User: The target is excisionase from Eubacteriales, possibly a single domain of it.

Target sequence: MMASCVTPGTSYMSKYETAVLPEHSAPKKGRAEVPISEKCLLTLEEAAAYTGIGICKLREISNDERCDFVLWNGTKRMLKKDKLKAYLEAAYSI

Starting minibinder: SMYMRIMRALEANPEYAQVRGEVERIIRAHGPSEKKLKMVRDIIRDNIGEGKPPEKAVAEIRDYLNN

Predicted complex (target, then binder):
């Protein structure tokens, strides 16, 4: 009676890949998740959540030649959490 | 020019090439200053570097230029 056609994830369209899932609860492999408060380097998104300052403002101030809290990991902009905090604690305005 | 650097950055990334036309339309509609174009370039670069989908970058560009 359930004649619905389950479309498995195929090479040409795989929008739904939940037709058959393993029931195994194997532990996921990969980088451990660390709370923002425990990280030493933050993405712009994480830094915005941490500081309450918008991403655009954080991007702007980290573009300054004198910025001591930006770290470029190749093309990826990262912000040094402790230095960012110290910068903000010392600043009157941004 | 900064406009051409933006277009080349989008074209160099296959996923982001899909939104080149939309980014072009947004830029032309707003006529942004050189300073704002540099921010648009940075928005694209940062989203690519963070592995974000191109739709997120477009939304961020639109929000930035509308404000």
């Amino acid at each position: 009676m359930m004649a619905s056609c389950v479309t498995p994830g195929t090479s040409y369209m795989s929008k739904y890949e939940t037709a058959v899932l393993p029931e195994h609860s194997a532990p996921k492999k990969g980088r451990a998740e660390v709370p923002i408060s425990e990280k030493c380097l933050l993405t712009l998104e994480e830094a915005a959540a941490y500081t309450g300052i918008g991403i655009c403002k954080l991007r702007e101030i980290s573009n300054d030649e004198r910025c001591d809290f930006v770290l470029w990991n190749g093309t990826k902009r990262m912000l040094k959490k402790d230095k960012l905090k110290a910068y903000l604690e010392a600043a009157y305005s941004i | 020019s900064m406009y051409m650097r933006i277009m080349r950055a989008l074209e160099a990334n296959p996923e982001y090439a899909q939104v080149r036309g939309e980014v072009e339309r947004i830029i032309r509609a707003h006529g942004p200053s050189e300073k704002k174009l540099k921010m648009v370039r940075d928005i694209i670069r940062d989203n690519i570097g963070e592995g974000k989908p191109p739709e997120k970058a477009v939304a961020e560009i639109r929000d930035y230029l509308n404000n």

All structures and effects on binding discussed here are computed predictions, not measurements.

What does D42W+D46F do to the binder?

Model: It brings a large predicted loss, and the starting design remains the template, the best so far against which each candidate is compared. In the binder's third helix, D42 hydrogen-bonds to target N63 and rests against R59, while D46 packs on target L44 and R59 and forms salt bridges with R59 and R77. With aromatic rings in both places, the model finds no convincing pose. Removing negative charge beside these arginines is a likely cause, though the added bulk may matter too.

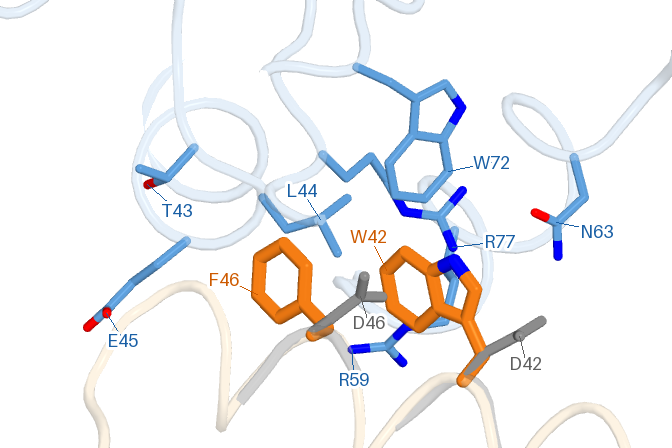
D42W+D46F near target L44, R59, N63 and R77, with old side chains gray, new ones orange and target residues blue, as in every close-up. Only one of the repeated predictions is pictured each time, with dashes for its possible hydrogen bonds; only those that persist from model to model count as bonds in the text.

User: What about R45E+G49N, in the same helix?

Model: This candidate is more likely to bind, by the model, and becomes the template. Binder R45 lies against target W72 but also near the like-charged R77, whereas the new glutamate has no lasting contact. G49 only grazes target T75 and K76; asparagine packs against both and hydrogen-bonds to T75, including its backbone. Binder E50 also settles against target T43. Relief of charge repulsion and the new hydrogen bonds could each contribute.

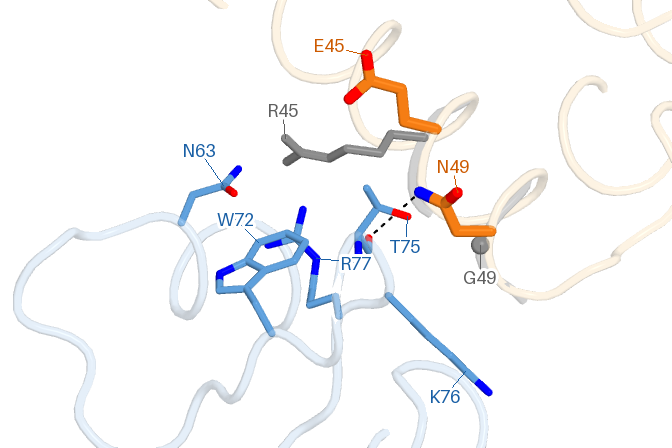
R45E+G49N with target W72, T75, K76 and R77.

User: How does E60R+Y64H fare in the fourth helix?

Model: It is predicted to be strongly deleterious, so neither substitution is kept. In the template, binder E60 forms a salt bridge with target R59, and Y64 leans on target C56. The candidate has no reliable placement. Putting an arginine opposite R59 plausibly turns attraction into repulsion, but that cannot be separated from the tyrosine's replacement.

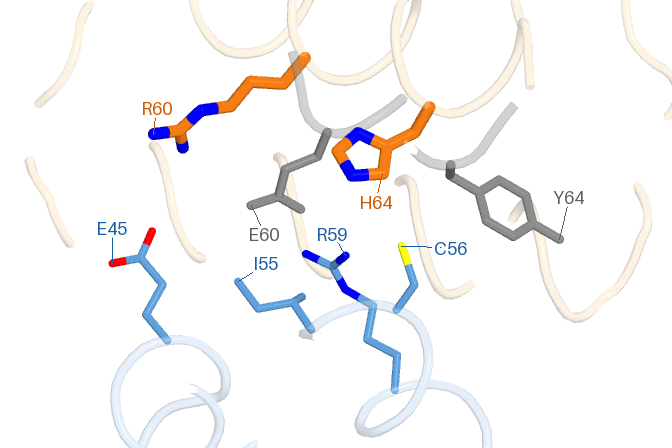
E60R+Y64H beside target C56 and R59.

User: And K52H+P53L, in the loop after the third helix?

Model: The binder becomes far less likely to bind, by the model, and the template stands. Binder K52 pairs with target E45, while P53 makes no regular contact, and the candidate cannot be docked with confidence. Histidine is shorter than lysine and mostly uncharged, so it probably cannot sustain the salt bridge. Losing proline may also loosen the loop.

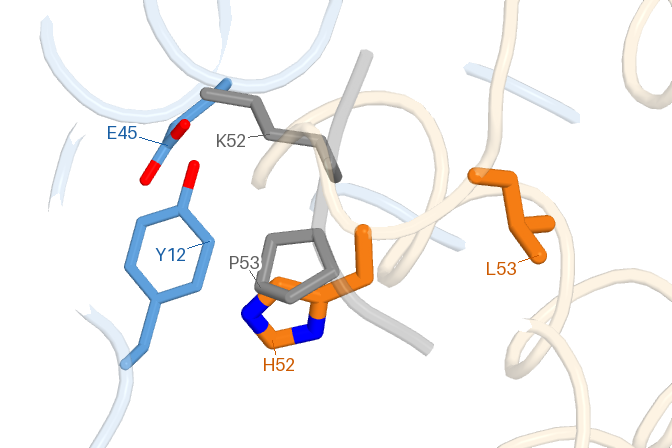
K52H+P53L with target Y12 and E45.

User: What happens with M39A+Y64R?

Model: A large predicted loss follows, with no dependable pose, and both are dropped. Binder M39, in the third helix, covers target R59 and E60, and alanine has little of its reach. At binder position 64, arginine replaces the ring lying on target C56 and may bring positive charge near R59. Either could be responsible.

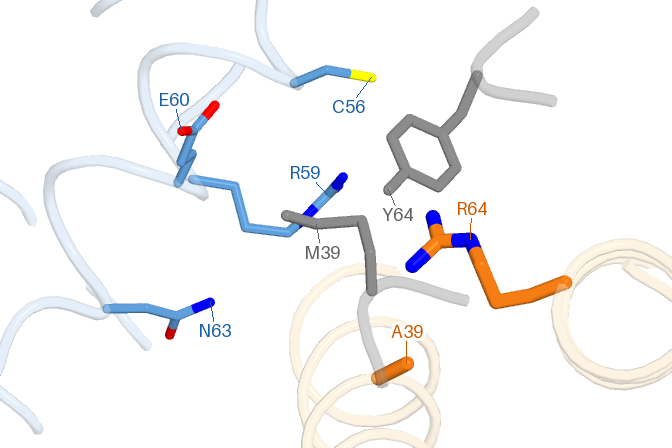
M39A+Y64R near target C56, R59, E60 and N63.

User: What is the effect of I43Q+Y64I?

Model: The pair is predicted to be severely deleterious and is not adopted. Binder I43, in the third helix, packs against target R59, whose long aliphatic stem can suit a nonpolar neighbor. Glutamine makes that spot polar, while isoleucine at 64 removes the aromatic contact with target C56. No clear binding position emerges, and the blame cannot be divided.

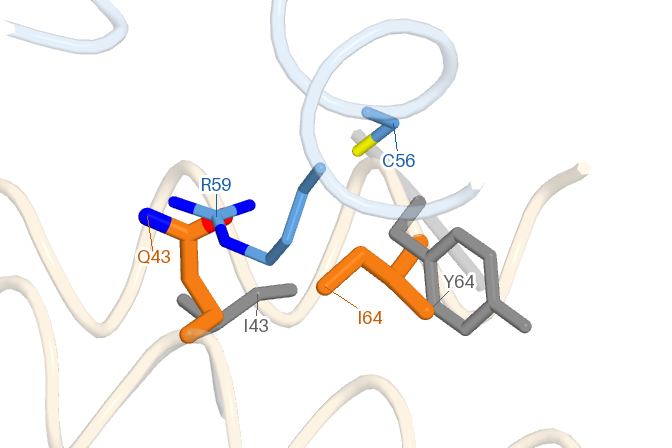
I43Q+Y64I next to target C56 and R59.

User: Does S33D change anything?

Model: It is predicted to be neutral, so the template keeps serine. This binder position lies in a loop before the third helix, and neither side chain engages the target consistently. The extra negative charge apparently has no partner here.

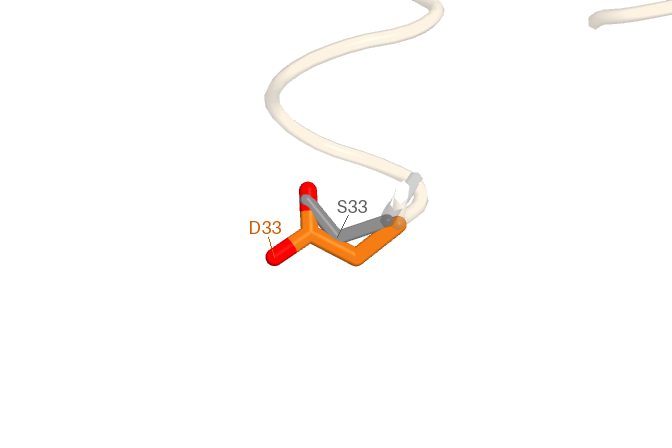
S33D, with no target residue near enough to show.

User: How about D42N+D46V?

Model: This candidate is much less likely to bind, by the model, and is set aside without a credible pose. Asparagine resembles binder D42 and could in principle still hydrogen-bond to target N63. Valine might pack on target L44, but it cannot replace D46's salt bridges to R59 and R77. Since these modest side chains fare as poorly as the aromatic ones, lost charge is a likelier common cause than bulk.

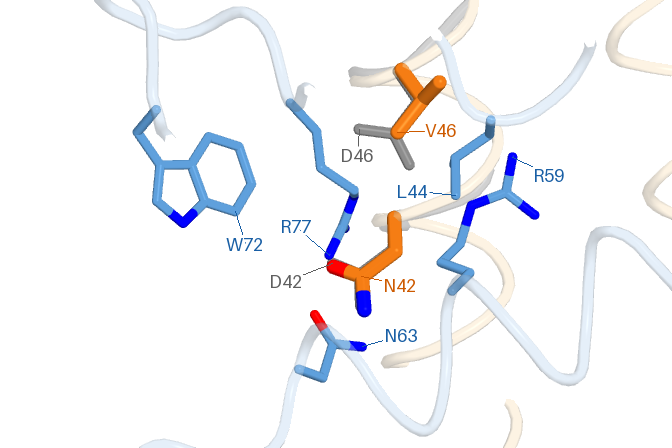
D42N+D46V with target L44, R59, N63 and R77.

User: What does Q18R do?

Model: There is no appreciable predicted change, and it is not carried forward. Binder position 18 is in the second helix and stays clear of the target as either glutamine or arginine. Binder E50 loses its packing on target T43, at no evident cost.

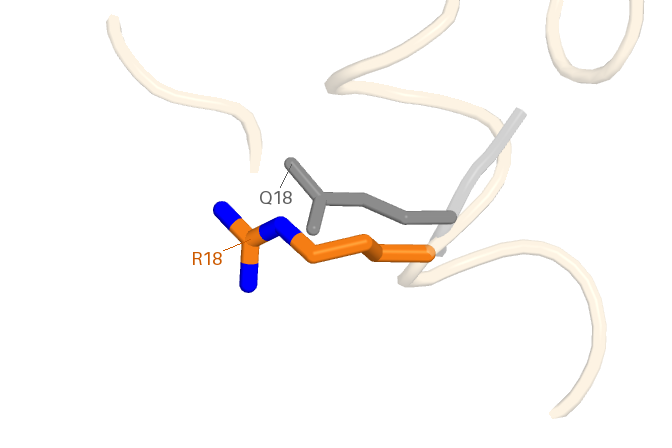
Q18R, with no target residue within drawing range.

User: And I43Y+P53E?

Model: The result is a heavy predicted loss, leaving the template as it is. Tyrosine replaces the compact binder I43 against target R59, and glutamate replaces a loop proline with no stable target contact. The model cannot settle on a pose. The ring may crowd R59, although a change in the loop's shape could contribute.

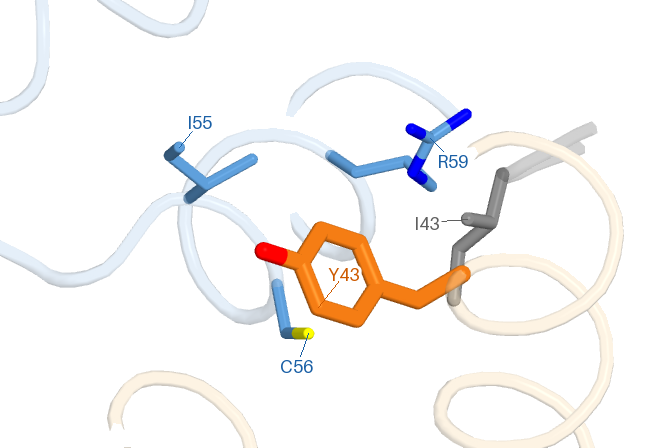
I43Y+P53E, shown at binder position 43 with target I55, C56 and R59.

User: What comes of N49H?

Model: The candidate is about as likely to bind as the template, by the model, and N49 stays. Histidine reproduces asparagine's hydrogen bonds to target T75 and its packing on T75 and K76, while binder E50 gains a hydrogen bond to the backbone of target L44. The position seems to accept either polar side chain.

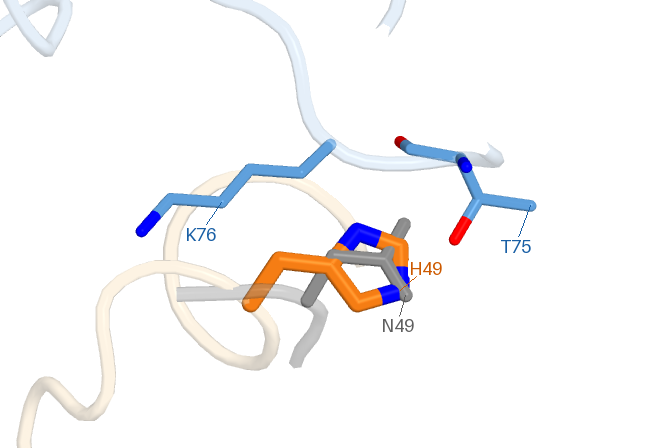
N49H beside target T75 and K76.

User: What about E50K+Y64V?

Model: Together they are predicted to be highly deleterious and are discarded. Binder E50, at the end of the third helix, rests on target T43, and Y64 on target C56; after the substitutions no pose is trustworthy. Lysine could be repelled by the nearby target K76 and R77, but the smaller side chain at 64 clouds that reading.

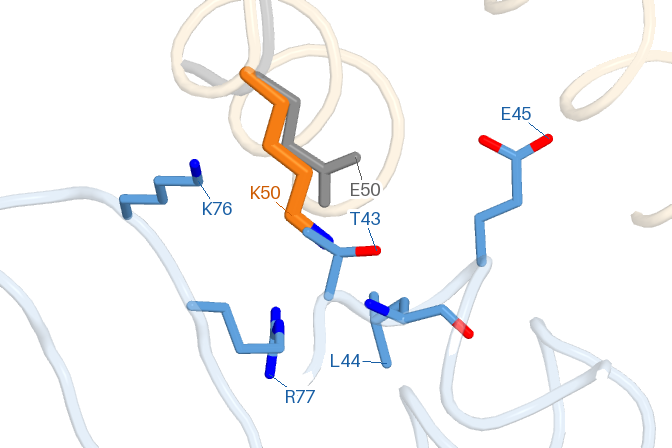
E50K+Y64V, shown at binder position 50 with target T43, L44, E45, K76 and R77.

User: What does I43W do by itself?

Model: It produces a large predicted loss, so isoleucine stays. Binder I43's packing against target R59 gives way to an unresolved binding position. Tryptophan is also hydrophobic, which suggests a problem of size or shape. The earlier candidates with tyrosine and glutamine here are consistent with a preference for a compact, nonpolar side chain.

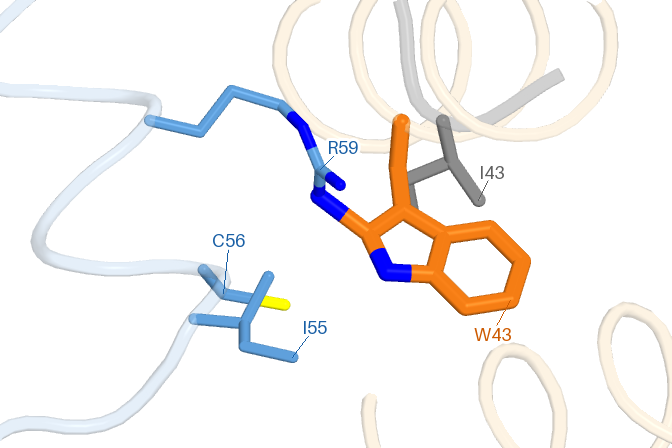
I43W near target I55, C56 and R59.

User: And D46K alone?

Model: By the model, this binder is far less likely to bind, and the template is unchanged. Binder D46 touches target L44 and bridges R59 and R77. Lysine would place a positive charge between those arginines, and the candidate has no well-defined pose. With the phenylalanine and valine candidates, this points to a need for negative charge here.

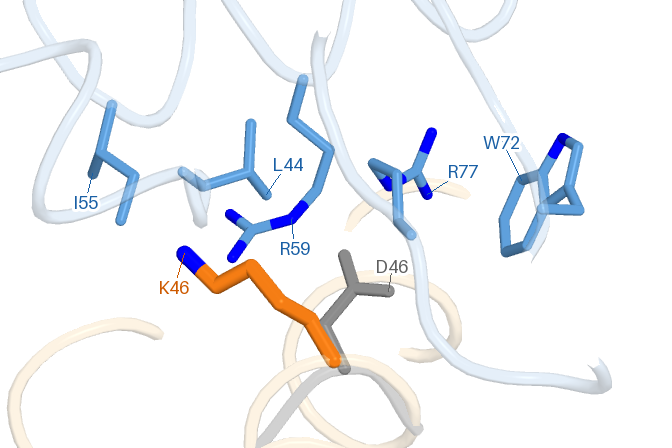
D46K with target L44, R59 and R77.

User: How does N49G+K56Q compare?

Model: It is a predicted loss, though a less drastic one, and is not kept. Glycine gives up binder N49's hydrogen bonds to target T75 and only brushes T75 and K76. In the fourth helix, binder K56 has a faint contact with target E45 that glutamine lacks, and binder E50 shifts from target T43 to K76. The missing hydrogen bonds look like the greater cost, although this pair alone cannot establish that.

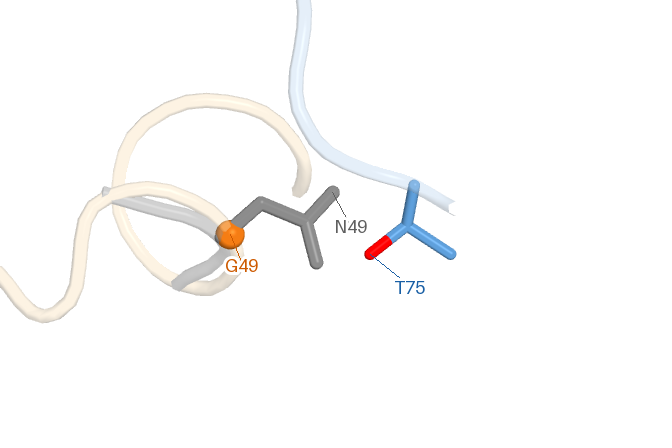
N49G+K56Q, shown at binder position 49 with target T75.

User: What happens with E45T+E60D on the binder?

Model: This is a predicted gain, and the candidate becomes the template. Binder T45 lightly touches target T75, where the glutamate had no persistent contact. The shorter binder D60 only grazes target R59, giving up the salt bridge. Binder E50 gains a hydrogen bond to the backbone of target L44, while N49 stops packing on target T75 and Y64 leaves target C56. These contacts do not readily explain the gain, but they suggest that the fourth helix's salt bridge and tyrosine contact are dispensable.

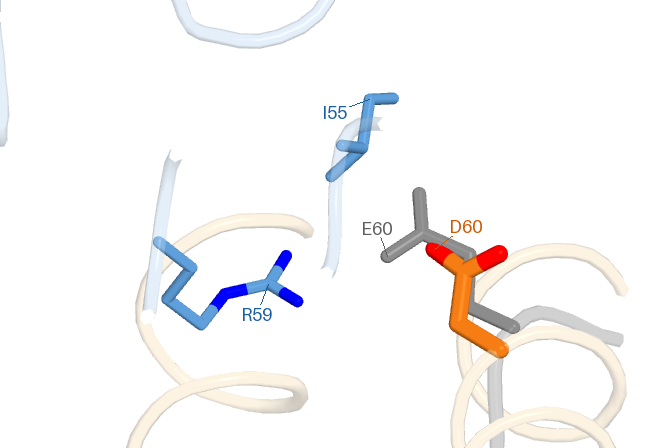
E45T+E60D, shown at binder position 60 with target I55 and R59.

User: What about D42Q+E50F?

Model: The pair is predicted to be strongly deleterious and is rejected. The binder shifts, and Q42 hydrogen-bonds to target R77 where D42 reached N63. F50 packs on target T43, K76, R77 and M78 but lacks E50's hydrogen bond to the L44 backbone. Binder K35 and K56 gain salt bridges with target E60 and E45, respectively, and N49 regains its packing on T75. However, binder D46 leaves target L44, and N49 loses its K76 contact and part of its hydrogen bonding to T75. The new contacts apparently fail to make up for the disturbed ones.

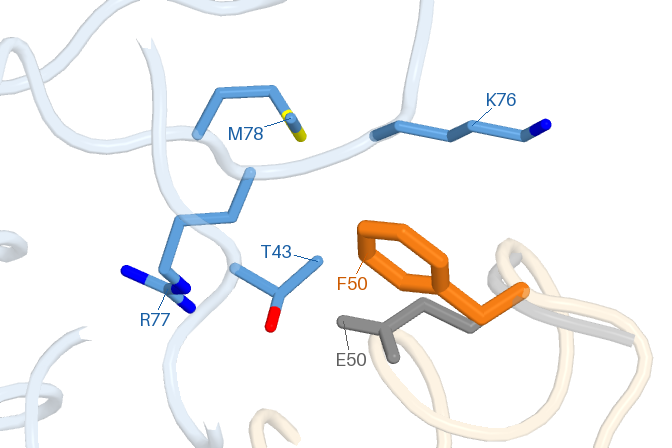
D42Q+E50F, shown at binder position 50 with target T43, K76, R77 and M78.

User: How does K56Q fare on its own?

Model: It is predicted to be beneficial and joins the template. Binder K56 just skims target I55, and glutamine makes no sustained contact, so the effect is probably indirect. Binder E50 now packs on target L44 and hydrogen-bonds to the backbone of target E45, while M39 loses touch with target E60. This also points to N49G as the source of the earlier loss with N49G+K56Q, although the template has changed since then.

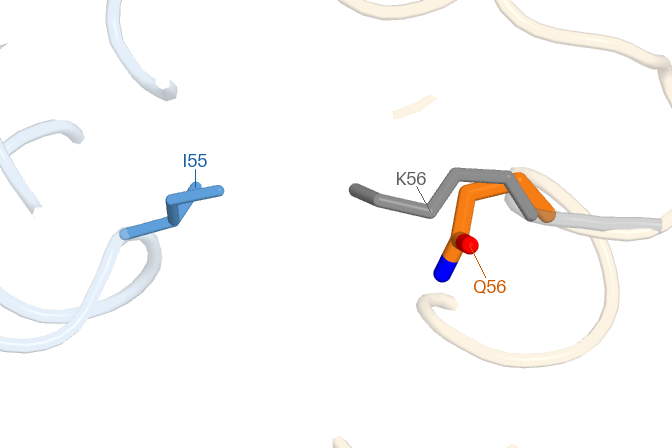
K56Q beside target I55.

User: And M39G+K52A?

Model: The candidate is less likely to bind, by the model, so both original residues stay. Glycine removes binder M39's packing on target R59 and may weaken the helix. Alanine removes binder K52's packing and salt bridge with target E45. Neither new residue holds a target contact, and their separate costs are unknown.

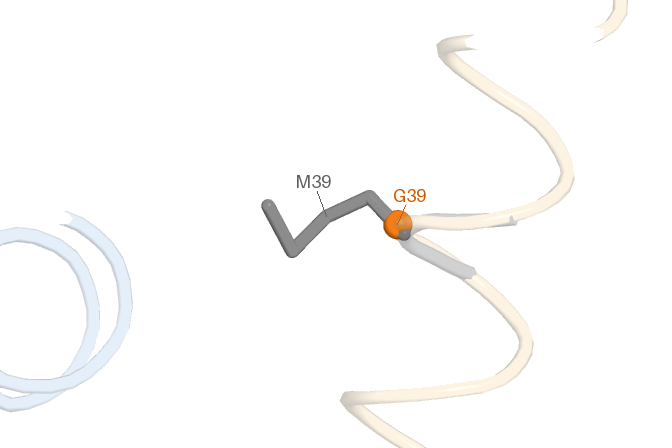
M39G+K52A, shown at binder position 39, with no target residue close enough to draw.

User: Which design is best overall?

Model: It is the one carrying R45T+G49N+K56Q+E60D relative to the start, a large predicted gain with a confidently modelled interface.

Its sequence is: SMYMRIMRALEANPEYAQVRGEVERIIRAHGPSEKKLKMVRDIITDNINEGKPPEQAVADIRDYLNN

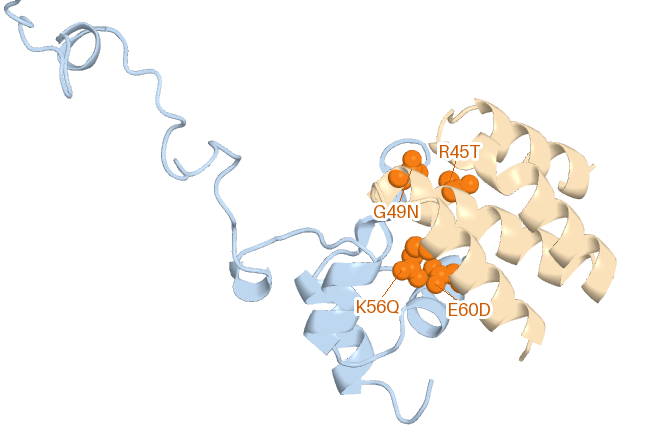
The final complex, with the target pale blue, the binder pale orange and side chains that differ from the start as orange spheres.

User: What does this target want from a binder?

Model: The predictions favor an interface carried by the binder's third helix and the following loop. The best-supported needs are an acidic residue at binder 46, between target R59 and R77, and a compact hydrophobic one at 43, against R59. At 49, they favor a polar side chain, asparagine or histidine, that hydrogen-bonds to target T75.

Evidence from paired substitutions also favors keeping binder M39 against target R59, D42 hydrogen-bonded to target N63, E50 at the backbone of target L44 and E45, and K52 paired with target E45. Away from these anchors, the best design has uncharged polar residues at binder 45 and 56 and a short acid at 60.

The predictions argue against positive charge facing the target's arginines, a bulky ring at binder 43, removing the acids at 42, 46 and 50, and trimming 39, 49 or 52 until they no longer reach the target.